Side-chain swaps in a minibinder against CLUMA_CG012126

The target was CLUMA_CG012126, isoform A, from Chironomidae, possibly one domain of it.

Target sequence: MNNIMGNEASEFHKQCLEAHNAYRKKHKVASLKLDKELCIYAQEWADSIAAKSVMQHRSNSKYGENIYYFYSSDPNHKVHGKDAVDVWYDEIKQHTFGVEPKTMGTGHFTQVVWKDSKHLGVGVSKNSKNQVFVVCNYDPPGNYVGRYKENVPKVGGF

Starting binder: MKRVLEGKNYEVEIEDEEDEVVLNIRARLTRKEFRKLAERLKEVAKELGVDEYEFRSQMAFLAGFFGESGQPANITVRLPKAKKR

A model of the two together, with the target as the first chain:
Amino acid sequence: MNNIMGNEASEFHKQCLEAHNAYRKKHKVASLKLDKELCIYAQEWADSIAAKSVMQHRSNSKYGENIYYFYSSDPNHKVHGKDAVDVWYDEIKQHTFGVEPKTMGTGHFTQVVWKDSKHLGVGVSKNSKNQVFVVCNYDPPGNYVGRYKENVPKVGGF
Amino acid sequence: MKRVLEGKNYEVEIEDEEDEVVLNIRARLTRKEFRKLAERLKEVAKELGVDEYEFRSQMAFLAGFFGESGQPANITVRLPKAKKR
């Protein structure tokens, strides 16, 4: 059984999953399920990039990956699991449905709603500089070239 | 109150709050392109009374993100306004 990273981490995972699934429901795609091993995987990377103070995708990953960076000088400011997902999803306003994207400017949104993705892993890490890194991994990965039309429906579905 | 600063491959939503300014940055930029964005943000930050040290520190950190990566970045930075006595 995968470890829960403390009570706040458990609430963070739930919030992150619920936010994904609320958006996916709007697009009529199936809900994601949290996968404990994928959460461990995501957390390892979140801890690594927080320790290094860099924003960088994991090398040689077989999973999709969204990363969100947050900073506040106020150490009491909390990041909730929904916050990253809202920012990723907001890329929808730049997305053109029915065609292959020409840039990756909406790639976080398309991963959030990617029809064929089934499992979600969530990691979050805060370093001593008040930098917060949220990592989500997706299995199967999204953002396959040539597959956007069949995996990224409009609001209301295909 | 929100402003939007946008250009090729980026959009920044700027929220001017009582004690801080929030930058919501969505960007896919080279380091050189980010530095140009940072110069545009510097003028807005100065206008809105953002603490110069905090602004420069976060822009320097973010420039490191945009090296050779083509990765889209979603970033929220809350910057305090300069202290009042």
């Amino acid at each position: 059984m995968n470890n829960i990273m403390g009570n706040e981490a458990s609430e963070f995972h739930k919030q992150c999953l619920e936010a994904h699934n609320a958006y996916r429901k709007k697009h009529k795609v199936a809900s994601l399920k949290l996968d404990k091993e994928l959460c461990i995987y995501a957390q390892e990377w979140a801890d690594s990039i927080a320790a290094k103070s860099v924003m960088q995708h994991r090398s040689n990953s077989k999973y999709g990956e969204n990363i969100y960076y947050f900073y506040s000088s106020d150490p009491n400011h909390k990041v909730h699991g929904k916050d990253a997902v809202d920012v990723w999803y907001d890329e929808i306003k730049q997305h053109t449905f029915g065609v292959e994207p020409k840039t990756m400017g909406t790639g976080h949104f398309t991963q959030v709603v990617w029809k064929d993705s089934k499992h979600l892993g969530v990691g979050v890490s805060k370093n001593s500089k008040n930098q917060v890194f949220v990592v989500c991994n997706y299995d199967p990965p999204g953002n396959y070239v040539g597959r956007y039309k069949e995996n990224v429906p409009k609001v209301g579905g295909f | 109150m929100k402003r939007v600063l946008e250009g090729k491959n980026y959009e920044v939503e700027i929220e001017d709050e009582e004690d801080e300014v929030v930058l919501n940055i969505r960007a896919r930029l080279t380091r050189k392109e980010f530095r140009k964005l940072a110069e545009r943000l510097k003028e807005v930050a100065k206008e809105l009374g953002v603490d110069e040290y905090e602004f420069r520190s976060q822009m320097a950190f973010l420039a490191g993100f945009f090296g050779e990566s083509g990765q889209p970045a979603n970033i929220t930075v809350r910057l305090p306004k300069a202290k009042k006595r």

All structures and outcomes here came from prediction, and none was measured in an experiment.

The first mutant combined R28Y, Q58Y and P72G. The binder's Arg28 had rested on target Met104, its Gln58 had hydrogen-bonded to target Tyr69 and leaned on Tyr71, and its Pro72 had met target Met104 and His108. The modelled interface deteriorated. The binder could not be placed reliably, so there were no contacts to explain the loss or single out a swap. The starting design remained the template.

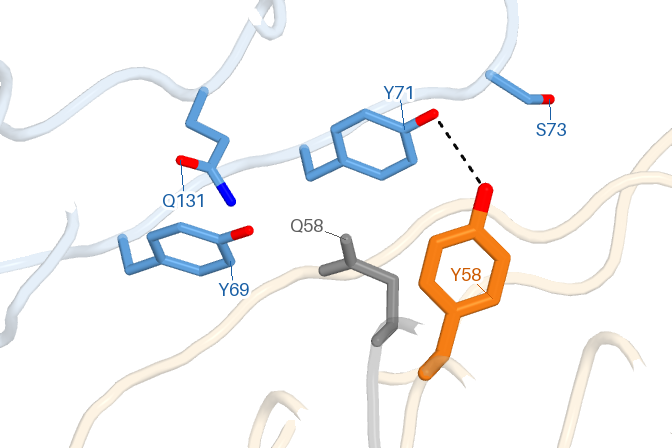
Q58Y near target Tyr69, Tyr71, Ser73 and Gln131, with the old side chain gray, the new one orange and target residues blue. These views use one predicted model apiece and draw its polar contacts as dashes; some don't hold up in repeat predictions, and the text doesn't count them.

F65I changed a residue in the binder's second helix that lay against target Val54, Met55 and Tyr69. The modelled interface improved, and this mutant became the template. Ile65 touched only target Met55, so added contact did not explain the gain. A compact, branched hydrophobic group may have fitted more easily than a ring.

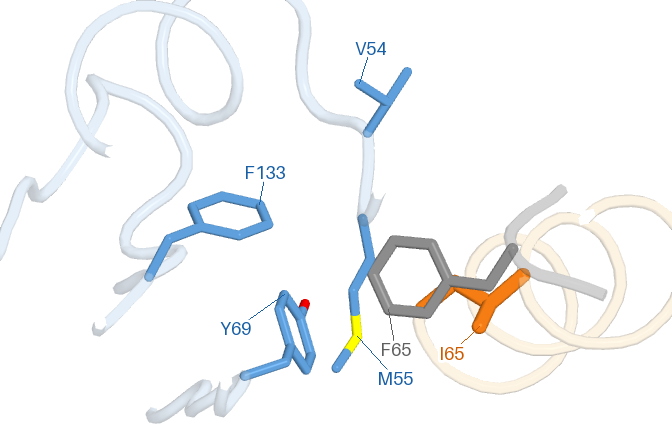
F65I beside target Val54, Met55, Tyr69 and Phe133.

Q71I replaced a binder loop glutamine that only grazed target His57. The modelled interface was essentially unchanged, and the template stood. Ile71 found no lasting partner, suggesting that neither side chain contributed much in this setting.

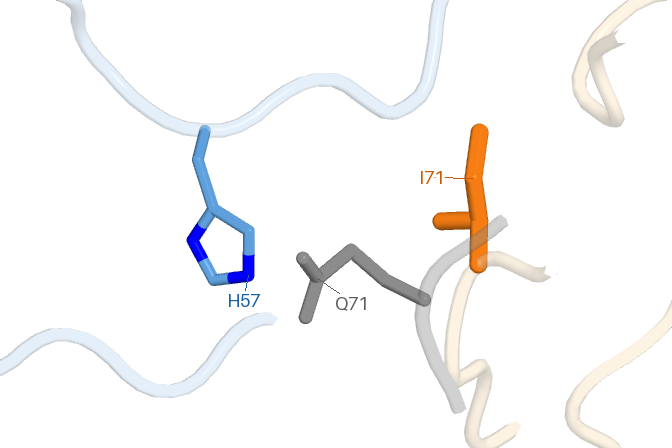
Q71I near target His57.

P72E, N74Q and T76V came together. The binder's Pro72 had touched target Met104. On its fourth strand, Asn74 had sat against target Val87 and Trp88 and hydrogen-bonded to Glu91 and His108, while Thr76 had lain on target Tyr68 and Phe70, hydrogen-bonding to the former. The modelled interface deteriorated sharply. Binder Glu72 bonded to the backbone of target Gly105 but approached the like-charged Glu91. Binder Gln74 lost the bond to target His108, and binder Val76 the bond to target Tyr68. Any of these liabilities could have contributed, and none of the swaps was kept.

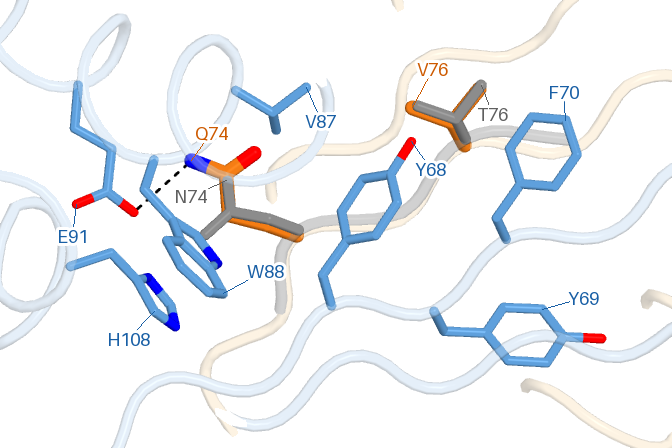
N74Q and T76V among target Tyr68, Tyr69, Phe70, Val87, Trp88, Glu91 and His108.

F61L removed a ring from the binder's second helix that had nestled against target Ser53, Tyr69 and Gln131. The modelled interface deteriorated, leaving the template in place. Leu61 merely brushed target Lys129 and Gln131, and binder Gln58 lost its hydrogen bond to target Tyr69. With this template's other residues, leucine apparently could not replace the ring's packing.

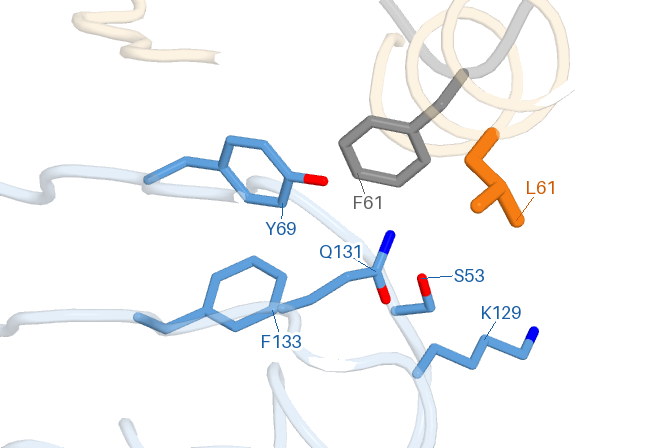
F61L near target Ser53, Tyr69, Lys129, Gln131 and Phe133.

F61H put histidine at the same site, facing target Ser53, Tyr69 and Gln131. Again the modelled interface deteriorated and the swap was dropped. His61 made only faint contact with target Gln131. A smaller, more polar ring was probably a poor substitute against the target's tyrosine.

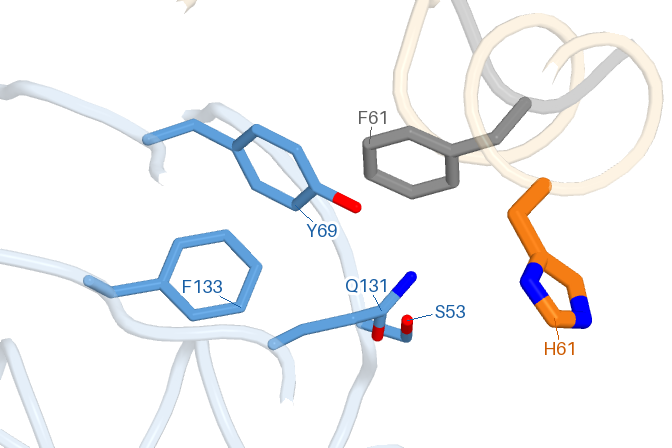
F61H near target Ser53, Tyr69, Gln131 and Phe133.

The next mutant carried E11D, R26K and V77N, all on binder strands. Glu11 had been near the like-charged target Asp90, Arg26 had formed a salt bridge with that aspartate and touched target Glu91, and Val77 had rested on target Tyr71. A large deterioration of the modelled interface followed, and the template stayed. Binder Lys26 kept the salt bridge, Asp11 just reached target Gln94, and binder Asn77 scarcely met target Tyr69 and Tyr71. Losing hydrophobic cover on the target's Tyr71 was a plausible cause, though no swap was tested alone.

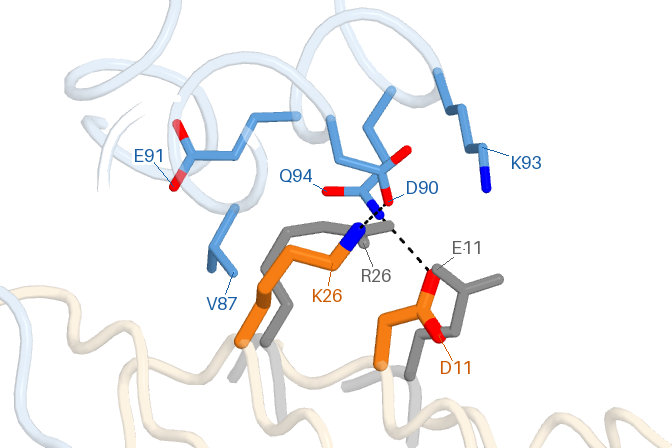
R26K and E11D near target Val87, Asp90, Glu91, Lys93 and Gln94.

F61L, Q71I and P72E were then combined. In the template, Phe61 met target Ser53, Tyr69 and Gln131, binder Gln71 grazed target His57, and binder Pro72 touched target Met104. The modelled interface improved, and all three swaps entered the template. Binder Leu61 still made little contact, but Ile71 now settled against target Met55, Gln56, His57 and Ile67. Binder Glu72 hydrogen-bonded to the backbone of target Gly105 and, through its own backbone, to target His108. Binder Ser69 also gained a bond to the backbone of target Met55. Since F61L alone had hurt and Q71I alone had done nothing, the loop may have seated differently in combination, but no single swap could take the credit.

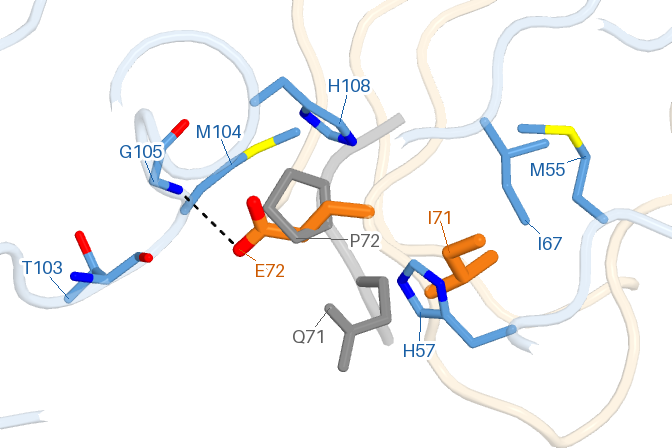
P72E and Q71I beside target Met55, His57, Ile67, Thr103, Met104, Gly105 and His108.

T76V was tried alone. Binder Thr76 had hydrogen-bonded to target Tyr68, lain against Tyr68 and Phe70, and paired its backbone with target Tyr69 and Tyr71. The modelled interface deteriorated, so threonine stayed. Valine, nearly the same shape, preserved the packing and strand pairing but lacked the hydroxyl, pointing to the bond with target Tyr68 as the likely loss.

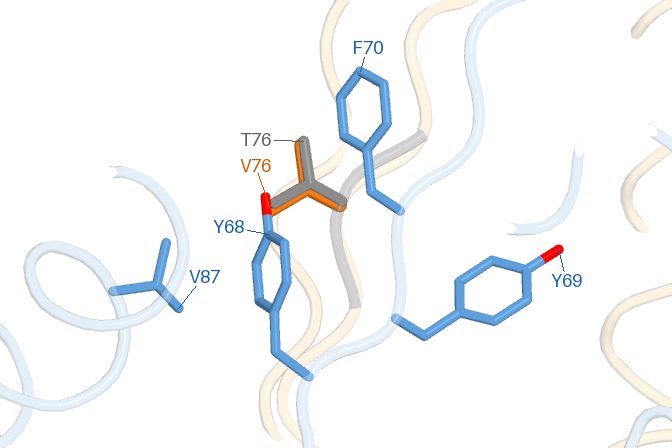
T76V beside target Tyr68, Tyr69, Phe70 and Val87.

N74Q lengthened a binder residue that paired its backbone with target Tyr69, touched Val87 and Trp88, and hydrogen-bonded to Glu91 and His108. The modelled interface held about level, and the template was retained. Gln74 gave up the bond to target His108 but kept its other contacts, so a longer neutral amide seemed tolerable by itself.

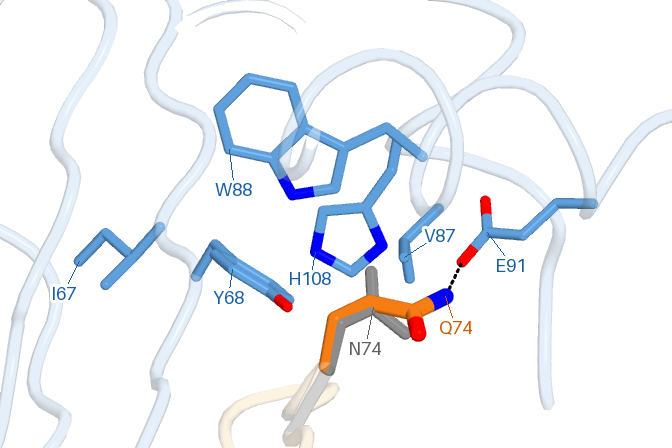
N74Q among target Ile67, Tyr68, Val87, Trp88, Glu91 and His108.

E13G removed a side chain on the binder's second strand that formed a salt bridge with target Lys93 while lying near target Asp90. This made little difference to the modelled interface and was not adopted. Gly13 had no persistent contact. Perhaps the lost attraction and the relieved repulsion cancelled, or neither mattered much.

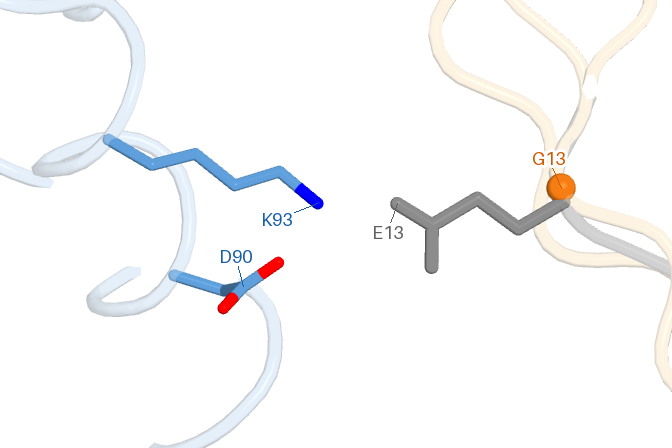
E13G near target Asp90 and Lys93.

E20L, E54D and L61D formed one mutant. Binder Glu20 had no regular target partner, Glu54 skimmed target Tyr71 and Ser73, and binder Leu61 skimmed target Lys129 and Gln131. The modelled interface deteriorated, and the set was discarded. Binder Leu20 stayed out of contact and Asp54 hardly reached target Tyr71, while binder Asp61 formed a salt bridge with target Lys129. That bridge may not have repaid the cost of a charge beside a largely nonpolar patch, although the other swaps could have contributed.

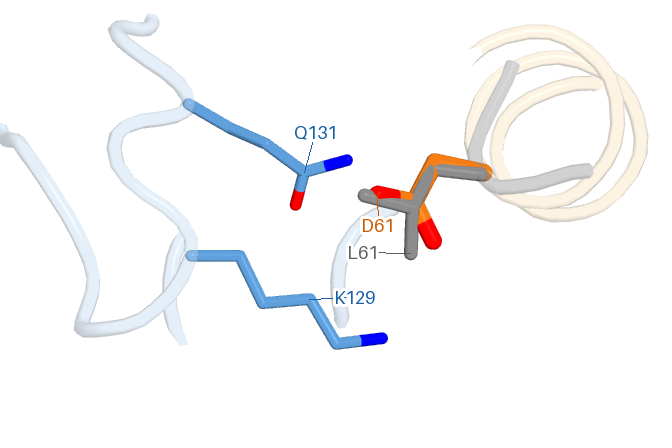
L61D near target Lys129 and Gln131.

N74D altered the binder amide that sat by target Val87 and Trp88 and hydrogen-bonded to Glu91 and His108. The modelled interface deteriorated, and asparagine remained. Asp74 kept the strand pairing and the bond to target His108, but now faced target Glu91 with a like charge. Given the tolerance for glutamine, that repulsion was the likely problem.

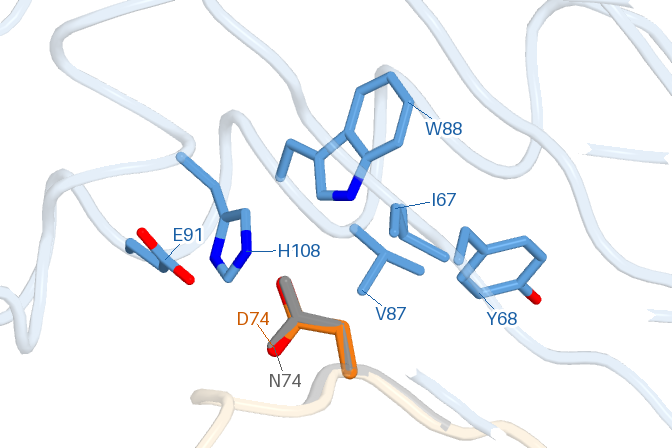
N74D among target Ile67, Tyr68, Val87, Trp88, Glu91 and His108.

S69D replaced the binder loop serine that hydrogen-bonded to the backbone of target Met55. No clear change appeared in the modelled interface, and the template stood. Asp69 held no contact, suggesting that the bond was dispensable.

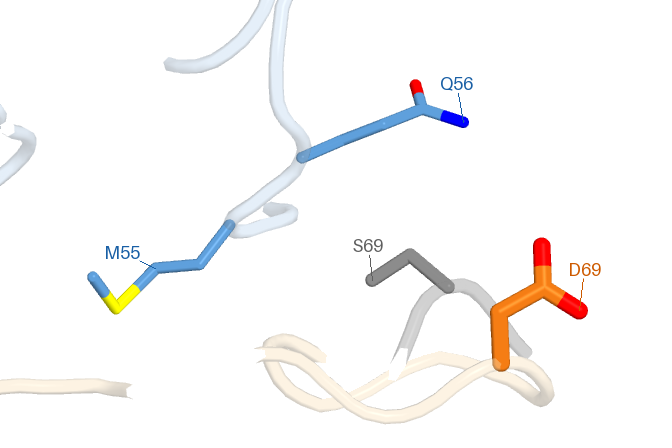
S69D near target Met55 and Gln56.

E17R was joined with N74Q and T76V. Binder Glu17, in a loop, had no stable contact, whereas Asn74 bonded to target Glu91 and His108, and binder Thr76 to target Tyr68. The modelled interface deteriorated greatly, and nothing was carried forward. Binder Arg17 touched nothing consistently, the bonds to target His108 and Tyr68 disappeared, and binder Val77 came off target Tyr71. N74Q and T76V had now appeared together in two large losses. Weakening both strand positions may have cost more than weakening either, though each mutant held a third swap.

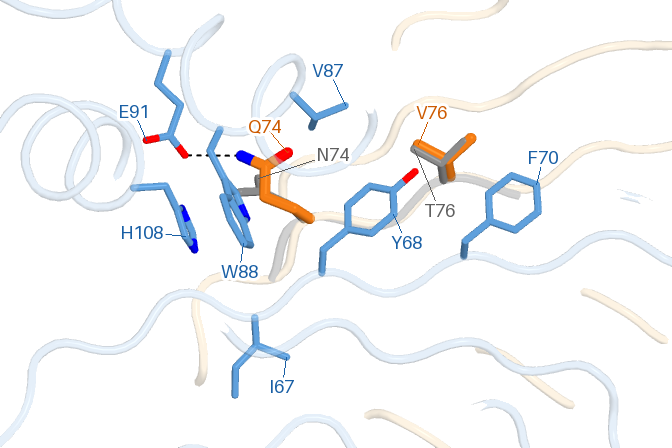
N74Q and T76V among target Ile67, Tyr68, Phe70, Val87, Trp88, Glu91 and His108.

I65Y changed a binder residue that by now rested on target Val54, Met55 and Tyr69 and shared a backbone hydrogen bond with Met55. The result was a steep deterioration of the modelled interface, so isoleucine stayed. Tyr65 touched target Met55 and Gln56 instead, binder Ile71 left target Met55, and binder Asn74 lost its backbone pairing with target Tyr69. The bulky ring seemed to displace the neighbouring loop and strand, consistent with isoleucine's earlier advantage over phenylalanine.

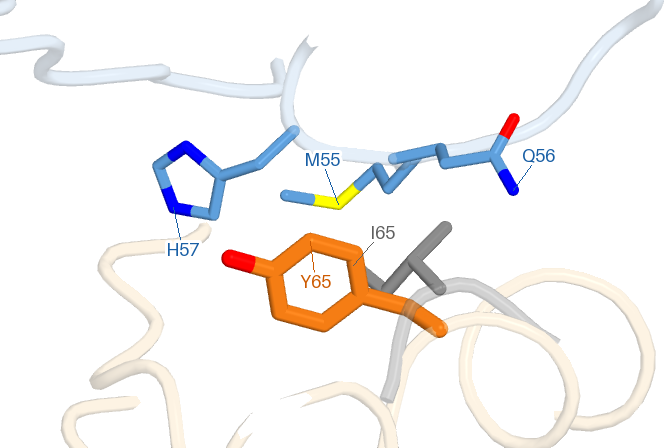
I65Y near target Met55, Gln56 and His57, with the old binder laid onto the new pose.

Q58A shortened a residue in the binder's second helix that leaned on target Tyr71. The modelled interface improved greatly, and the mutant became the template. Ala58 still touched that tyrosine, binder Leu61 now joined it there, and binder Glu54 gained a hydrogen bond to target Ser73. The small side chain, which also favors helices, probably let the helix settle more snugly against the target's strand.

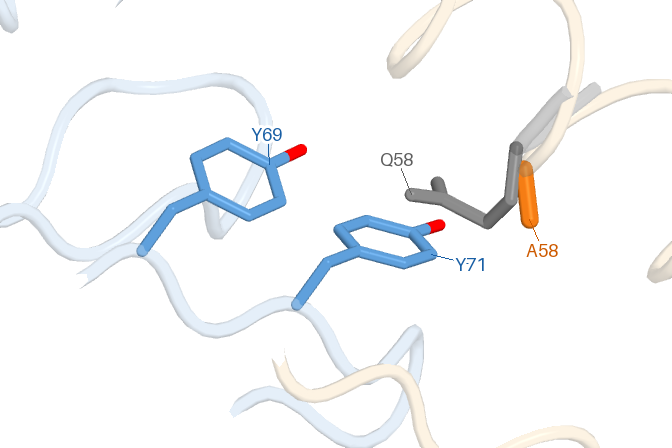
Q58A beside target Tyr69 and Tyr71.

I71N replaced the binder loop isoleucine lying against target Met55, Gln56 and His57. The modelled interface deteriorated, and the swap was left out. Asn71 only brushed target Met55, and binder Glu72 lost its bonds to target Gly105 and His108. Isoleucine had made no difference in an earlier template, but here it appeared to anchor the loop.

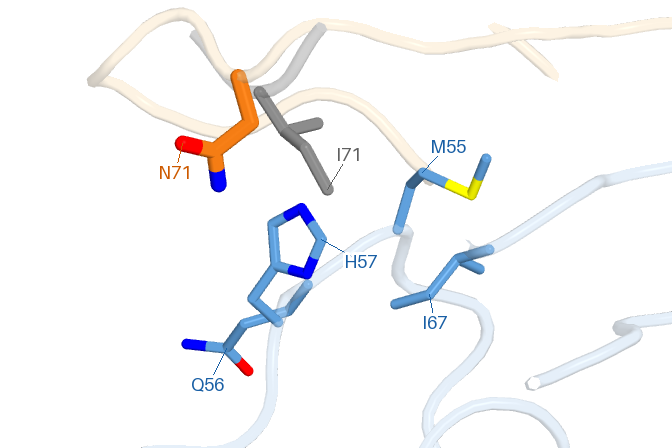
I71N near target Met55, Gln56, His57 and Ile67.

The best design carried Q58A, F61L, F65I, Q71I and P72E. Its modelled interface was confidently predicted and much improved over the start.

Final binder: MKRVLEGKNYEVEIEDEEDEVVLNIRARLTRKEFRKLAERLKEVAKELGVDEYEFRSAMALLAGIFGESGIEANITVRLPKAKKR

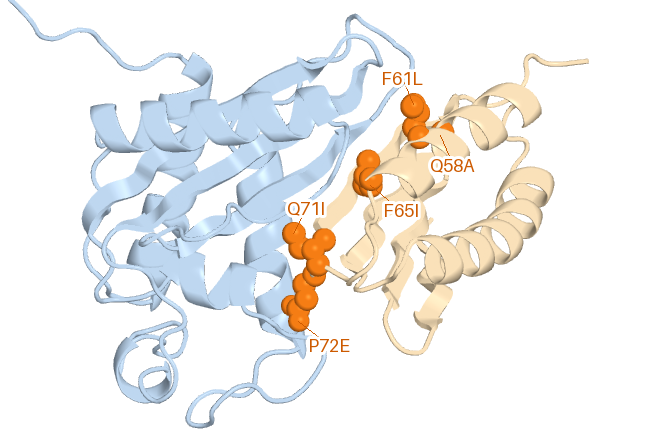
The final complex, with the target pale blue, the binder pale orange and side chains that differ from the start as orange spheres.

Overall, the predictions favored a binder strand paired with target Tyr69 and Tyr71. Along it they favored a neutral amide at 74 beside target Glu91, and threonine at 76 to bond with target Tyr68. Binder Ile75 and Val77 covered the target's Tyr69 and Tyr71. On the binder's helix, the preference was for alanine at 58, a hydrophobic residue at 61 and isoleucine at 65. Leucine at 61 was part of a gain only alongside the loop pair of Ile71, against target Met55 and His57, and Glu72, bonded to target Gly105 and His108. The binder's Glu13 and Ser69 side chains appeared optional. The predictions disfavored rings at binder position 65, histidine at 61, an acid at 74, asparagine at 71 and loss of the hydroxyl at 76, especially in mutants that also changed Asn74.